# Editing a Minibinder Against FlgB

The target was FlgB from Bacillota, a rod protein of the flagellar basal body.

Target sequence: MIGRDLAARIVEQAIDAASLRQRVLANNLANAMTPGFKRSRVDFETELARALAKGGDPDQVRPTVVRETDSIGRPDGNNVDVEAESVKMAANQIWYAALTRQINDHFDRLRMVITEGRR

Starting 84-residue minibinder: MSFKEELEKELKEYVDIAKKYPSLKGPVEALMDDTENAVKLVAELDNFTPPDPDEDEEERKKRKKEILDEAKKIVKKYRKKLKQ

A model of the two together, with the target as the first chain:
Amino acid sequence: MIGRDLAARIVEQAIDAASLRQRVLANNLANAMTPGFKRSRVDFETELARALAKGGDPDQVRPTVVRETDSIGRPDGNNVDVEAESVKMAANQIWYAALTRQINDHFDRLRMVITEGRR
Amino acid sequence: MSFKEELEKELKEYVDIAKKYPSLKGPVEALMDDTENAVKLVAELDNFTPPDPDEDEEERKKRKKEILDEAKKIVKKYRKKLKQ
């Protein structure tokens, strides 16, 4: 049952989404001075919640990279707000750390139960 | 299998383990917490999705609340079975 239980599946997919989000946010910052650049975001947690509410398989939910073309930006068309982007990167790092701790603690507990239950 | 059915199946297995091996009651309770916390993490995380039109935001919040409330109810049901 290790890695196949609901908690592990949800948290592992969230970790993958957070990892992708860090790369997307870093790319936004790298293009903060690129005329016409439109920032992207990673949507996952809302999509996972939607799938779970409909009884869907959480394993079929994938993070979606969405380009924000509707945001009002600078006169050169770039919509990157460096300060806001930096805050999102910091928040995502904290989130990634929390998810990683959650999954490691979960696997430690699961191993304990499986090992003792086999006795 | 729906999310609710999968959650109940998993929690029932945990209860069965704790009843067969009483020394595992504490660890089994922690596993039930892990499952509820995993749903809570997904349901409460919204720092990265910008506000959508009001109708979409309200429906999103309602959907998140419904799944979290259902998960809490189910976990509470099986915690009671553990104490019997």

The site on FlgB was mostly helical, with nonpolar residues (L6, I10, L52, W95, L110, V113) lying among charged ones (D5, R9, E45, R109). The binder's second helix ran along it, with further contacts from the first and third. All structures and binding effects came from computation rather than experiment. Each mutant was compared with the parent, the best design up to that point.

Mutant 1. When F3→W/N37→G was introduced, predicted binding declined sharply. Binder F3 had rested against target L6 and L52, while N37 only grazed target Q102. Glycine may have destabilized helix 2, but with no reliable model of the complex, the cause remained open.

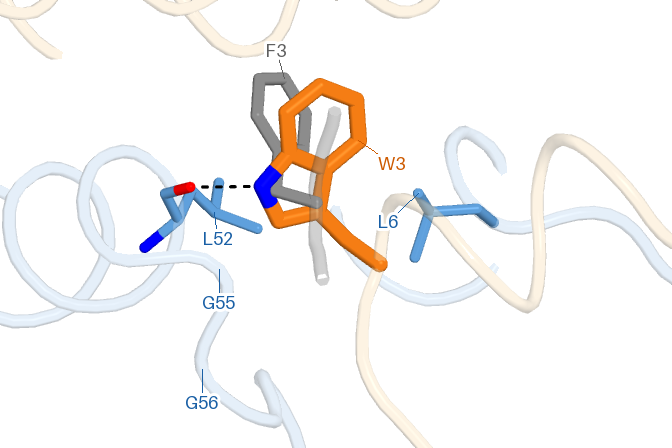
F3→W beside target L6, L52, G55 and G56, with the old side chain gray, the new one orange and target residues blue. Each close-up shows one of several predicted models, with close polar atoms joined by dashes; only those that persist from model to model count as bonds in the text.

Mutant 2. The predicted effect of L7→V/E13→I/P27→Y was a reduction in binding. Binder L7 had contacted target L6, E13 had brushed target M1, and P27 had met target M112. Valine may have been too short or tyrosine too bulky, though the mutant could not be placed with confidence.

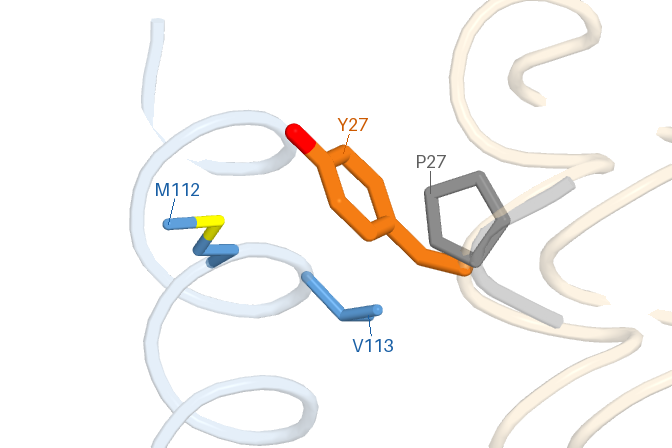
P27→Y near target M112 and V113.

Mutant 3. The E13→Q/L31→K/V39→K edits severely compromised computed affinity, leaving no dependable pose. Binder E13 and V39 had been marginal, but L31, in helix 2, had nestled against target R109, L110 and V113. A positive charge between nonpolar side chains and an arginine was plausibly costly.

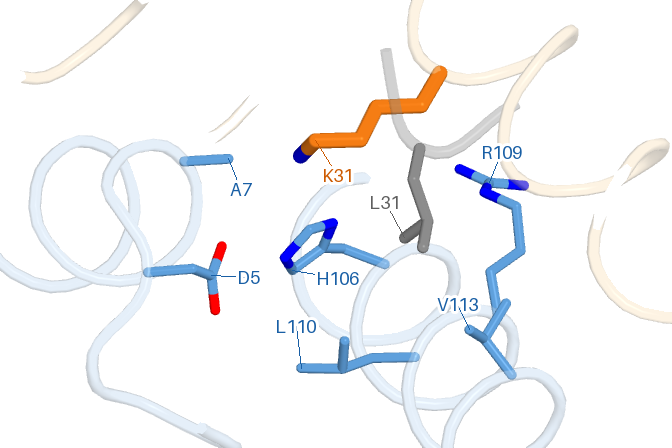
L31→K, overlaid on the parent's pose, with target R109, L110 and V113.

Mutant 4. With R60→Q/K64→R in helix 3, modelled binding stayed about level. Binder Q60 hydrogen-bonded to target T46 and R64 reached target A49, but binder P50 lost target R41. The changes may have offset one another, and the parent was retained.

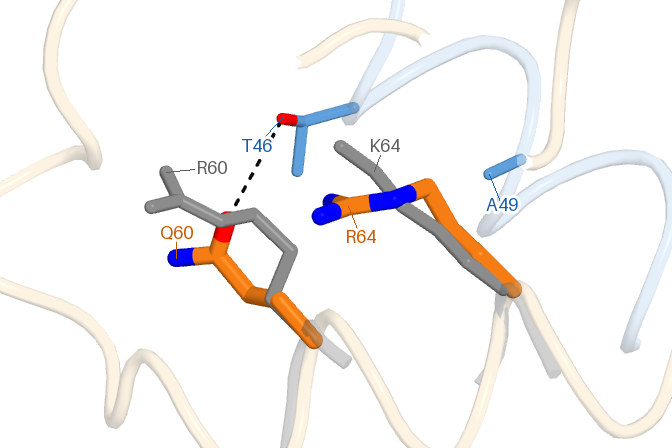
R60→Q/K64→R facing target T46 and A49.

Mutant 5. E10→D/P27→T/T49→Q enhanced predicted binding. The shorter binder D10 kept a hydrogen bond to the backbone of target L6 while easing a close approach to negatively charged target D5. Binder T27 added target R109, loop residue Q49 reached target E45, and Y14 gained a hydrogen bond to target D5. No edit could be credited alone, and all three entered the parent.

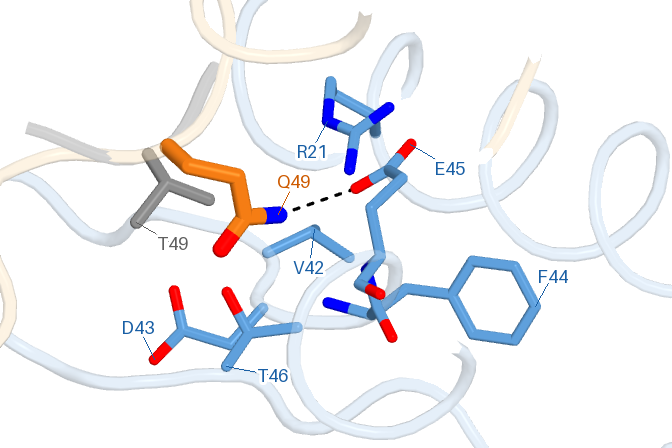
T49→Q near target D43, F44, E45 and T46.

Mutant 6. E13→W/L31→Y/I67→F was predicted to strongly disfavor complex formation. Aromatic rings replaced side chains that had touched target I2, R109 and L110, and A49, respectively. Crowding was a reasonable guess, but no trustworthy pose emerged to confirm it.

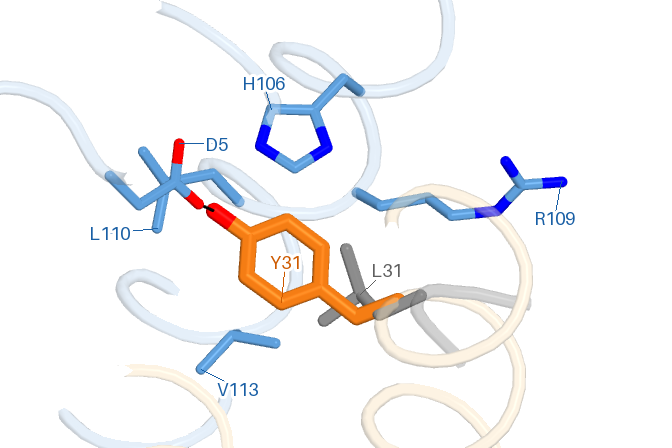
L31→Y among target H106, R109, L110 and V113.

Mutant 7. When M1→I/A30→Q/L31→M was introduced, computed binding fell steeply, and the binder's placement became uncertain. Binder M1 had made no lasting contact, whereas A30 and L31 had both met target R109. Longer side chains may have fitted poorly there, even the nonpolar methionine.

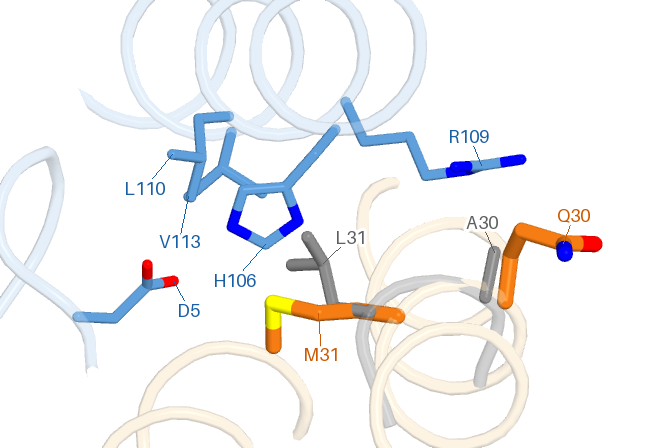
A30→Q/L31→M, overlaid on the parent's pose, with target H106, R109 and L110.

Mutant 8. The modelled effect of L31→Y/F48→Y/P50→N was a large loss of binding. Besides altering position 31, the edits added a hydroxyl to the ring lying against target A91 and W95 and removed a rigid proline beside target R41. Without a credible pose, their contributions could not be separated.

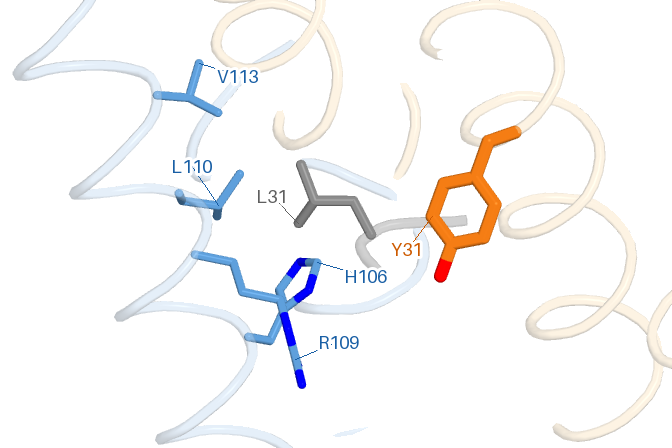
L31→Y, superimposed on the parent's pose, with target H106, R109, L110 and V113.

Mutant 9. The E6→Q/L24→K/T35→H edits boosted predicted affinity. Binder Q6 traded a salt bridge with target R9 for hydrogen bonds to target R9 and D57, as an amide can both accept and donate. Binder K24 hydrogen-bonded to the backbone of target V113, and the larger H35 lay against target D5 and A7. This mutant became the parent.

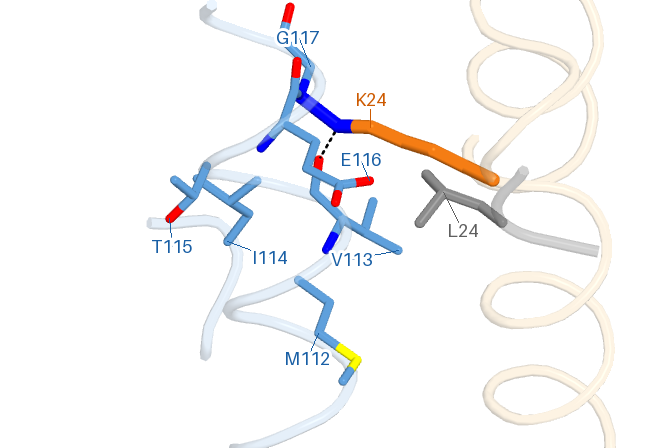
L24→K beside target M112, V113 and E116.

Mutant 10. With A30→D/L31→H/F48→Y, expected binding went down markedly. The binder shifted: D30 had no stable partner, H31 met target A91, and Y48 met target L6. Losing the nonpolar leucine may have released helix 2 from target L110 and V113.

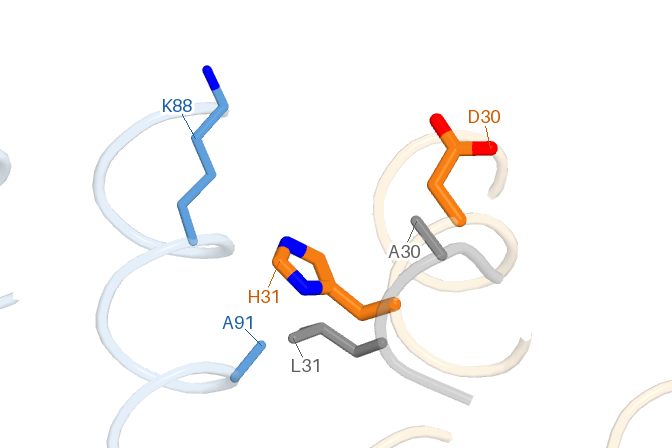
A30→D/L31→H with target K88 and A91, the parent overlaid on the mutant's pose.

Mutant 11. Y14→R/A30→D/V42→H greatly diminished computed binding and gave no convincing complex. Binder Y14 had hydrogen-bonded to target D5 and leaned on target L110, while V42 had contacted target L48. Charged or polar replacements probably suited those leucines poorly, though D30 could also have contributed.

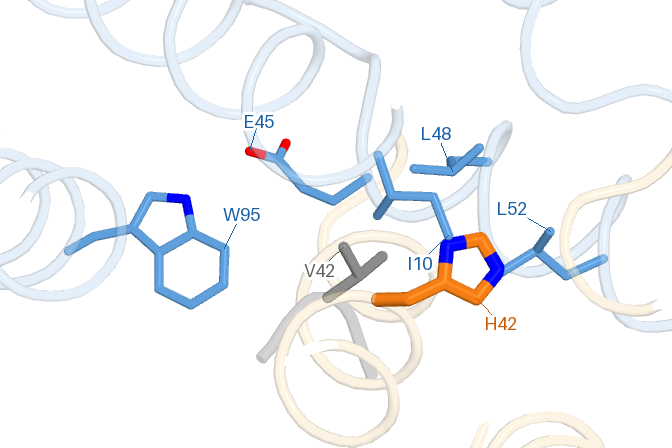
V42→H, overlaid on the parent's pose, with target I10, E45 and L48.

Mutant 12. Q6→D/A30→G/A43→L was predicted to favor complex formation, and all three edits were kept. Binder D6 restored the salt bridge to target R9, although it lay near the like charge of target D57. Binder G30 and L43 scarcely reached the target, yet V42, L45 and D46 gained contacts with target I10, L99 and E45, respectively. Helix 2 may have settled more closely.

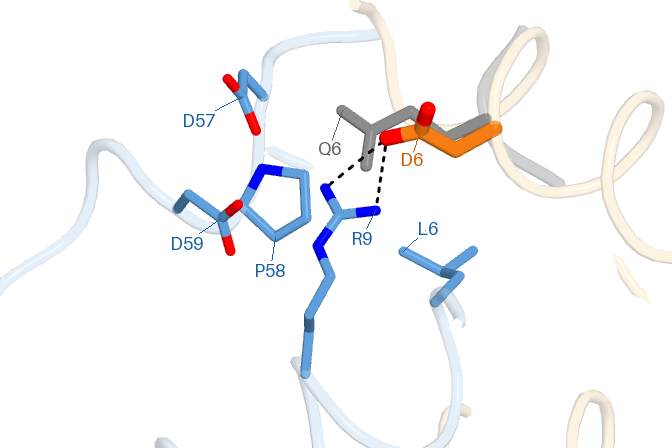
Q6→D beside target L6, R9 and D57.

Mutant 13. When F3→L/D10→Q/K24→Q was introduced, modelled binding declined drastically. All three original residues had hydrogen-bonded to the target backbone, at G56, L6 and V113, respectively. The binder adopted another pose, with Q24 against target E83, A84 and V87, suggesting that some of the replaced residues had helped hold it in register.

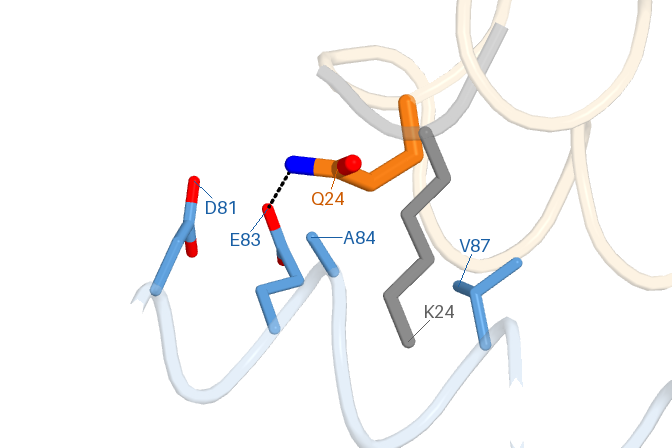
K24→Q with target E83, A84 and V87, the parent overlaid on the mutant's pose.

Mutant 14. The predicted effect of E13→R/L41→M was an improvement in binding. Binder R13 touched target M1, as the glutamate had. Binder M41 kept target W95 and L99 and added A98 and Q102, so flexible methionine may have followed that helix better than branched leucine. The edits were not tested separately, and both were carried forward.

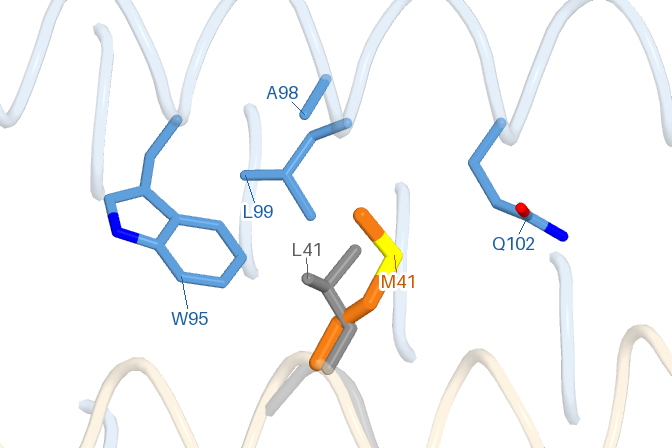
L41→M against target W95, A98, L99 and Q102.

Mutant 15. The M1→I/I17→L/A38→L edits badly compromised computed affinity. Binder A38 had fitted against target A7 and I10, and I17 against target M1 and V113. In the rearranged complex, L38 met target E45 and W95, and L17 met target V87 and A90. The alanine's niche may have been too small for leucine.

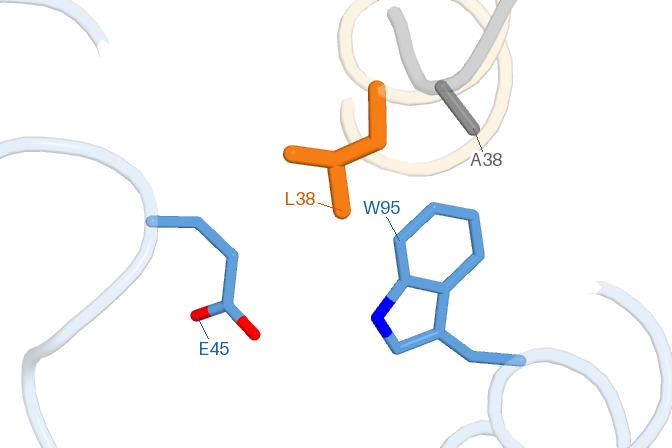
A38→L with target E45 and W95, the parent overlaid on the mutant's pose.

Mutant 16. With R13→M/Q49→K, predicted binding went down. Binder Q49 had hydrogen-bonded to target E45 and the F44 backbone; lysine gave up both bonds and brought a positive charge near target R50. That probably outweighed new packing by binder F48, although position 13 also switched from target M1 to I2.

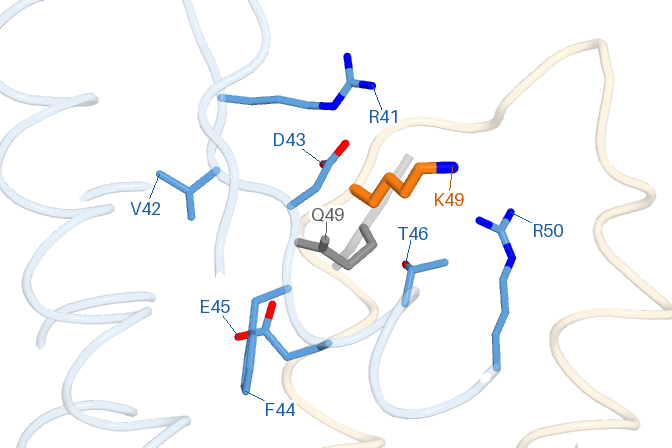
Q49→K near target F44, E45 and R50.

Mutant 17. F3→W/R13→E/Y21→D roughly preserved computed binding, and the parent stood. Binder W3 kept the phenylalanine's contacts and added a hydrogen bond to the backbone of target L52. Binder E13 lost target M1, and D21 remained unengaged. Tryptophan's tolerance here cast suspicion on N37→G in mutant 1, although the parents differed.

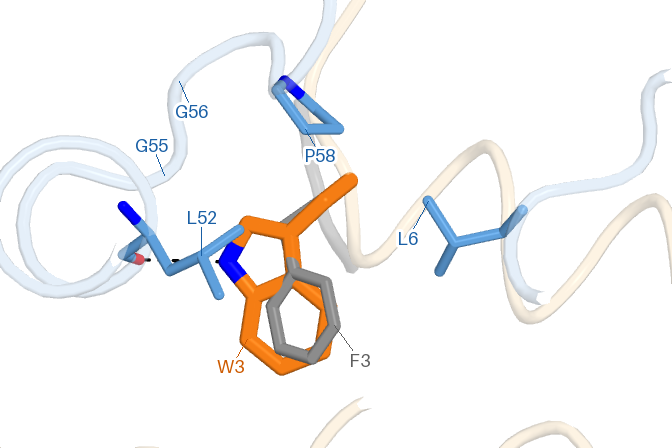
F3→W beside target L6, L52, G55, G56 and P58.

The best design was mutant 14, predicted to bind far better than the start. It carried E6→D/E10→D/E13→R/L24→K/P27→T/A30→G/T35→H/L41→M/A43→L/T49→Q.

Final sequence: MSFKEDLEKDLKRYVDIAKKYPSKKGTVEGLMDDHENAVKMVLELDNFQPPDPDEDEEERKKRKKEILDEAKKIVKKYRKKLKQ

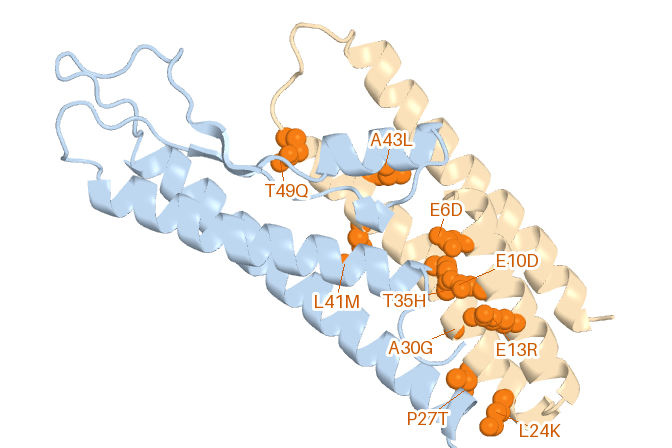
The final complex, with the target pale blue, the binder pale orange and side chains that differ from the start as orange spheres.

The predictions favored a nonpolar face on binder helix 2: leucine at 31 against target L110 and V113, a small alanine at 38 against target A7 and I10, methionine at 41 against target W95 and L99, and valine at 42 against target L48. An aromatic ring at binder position 3 covered target L6 and L52.

Around this face, the favored design matched the target's polar groups. Binder D6 and D34 paired with target R9 and R109, while binder D10, K24 and Q49 hydrogen-bonded to the target backbone.

The clearest thing to avoid was replacing binder L31, since every mutant that did so was predicted to bind far worse, although each carried other edits. More tentatively, the predictions argued against bulk at binder position 38, a polar ring at 42, glycine at 37, and a positive charge at 49 beside target R50.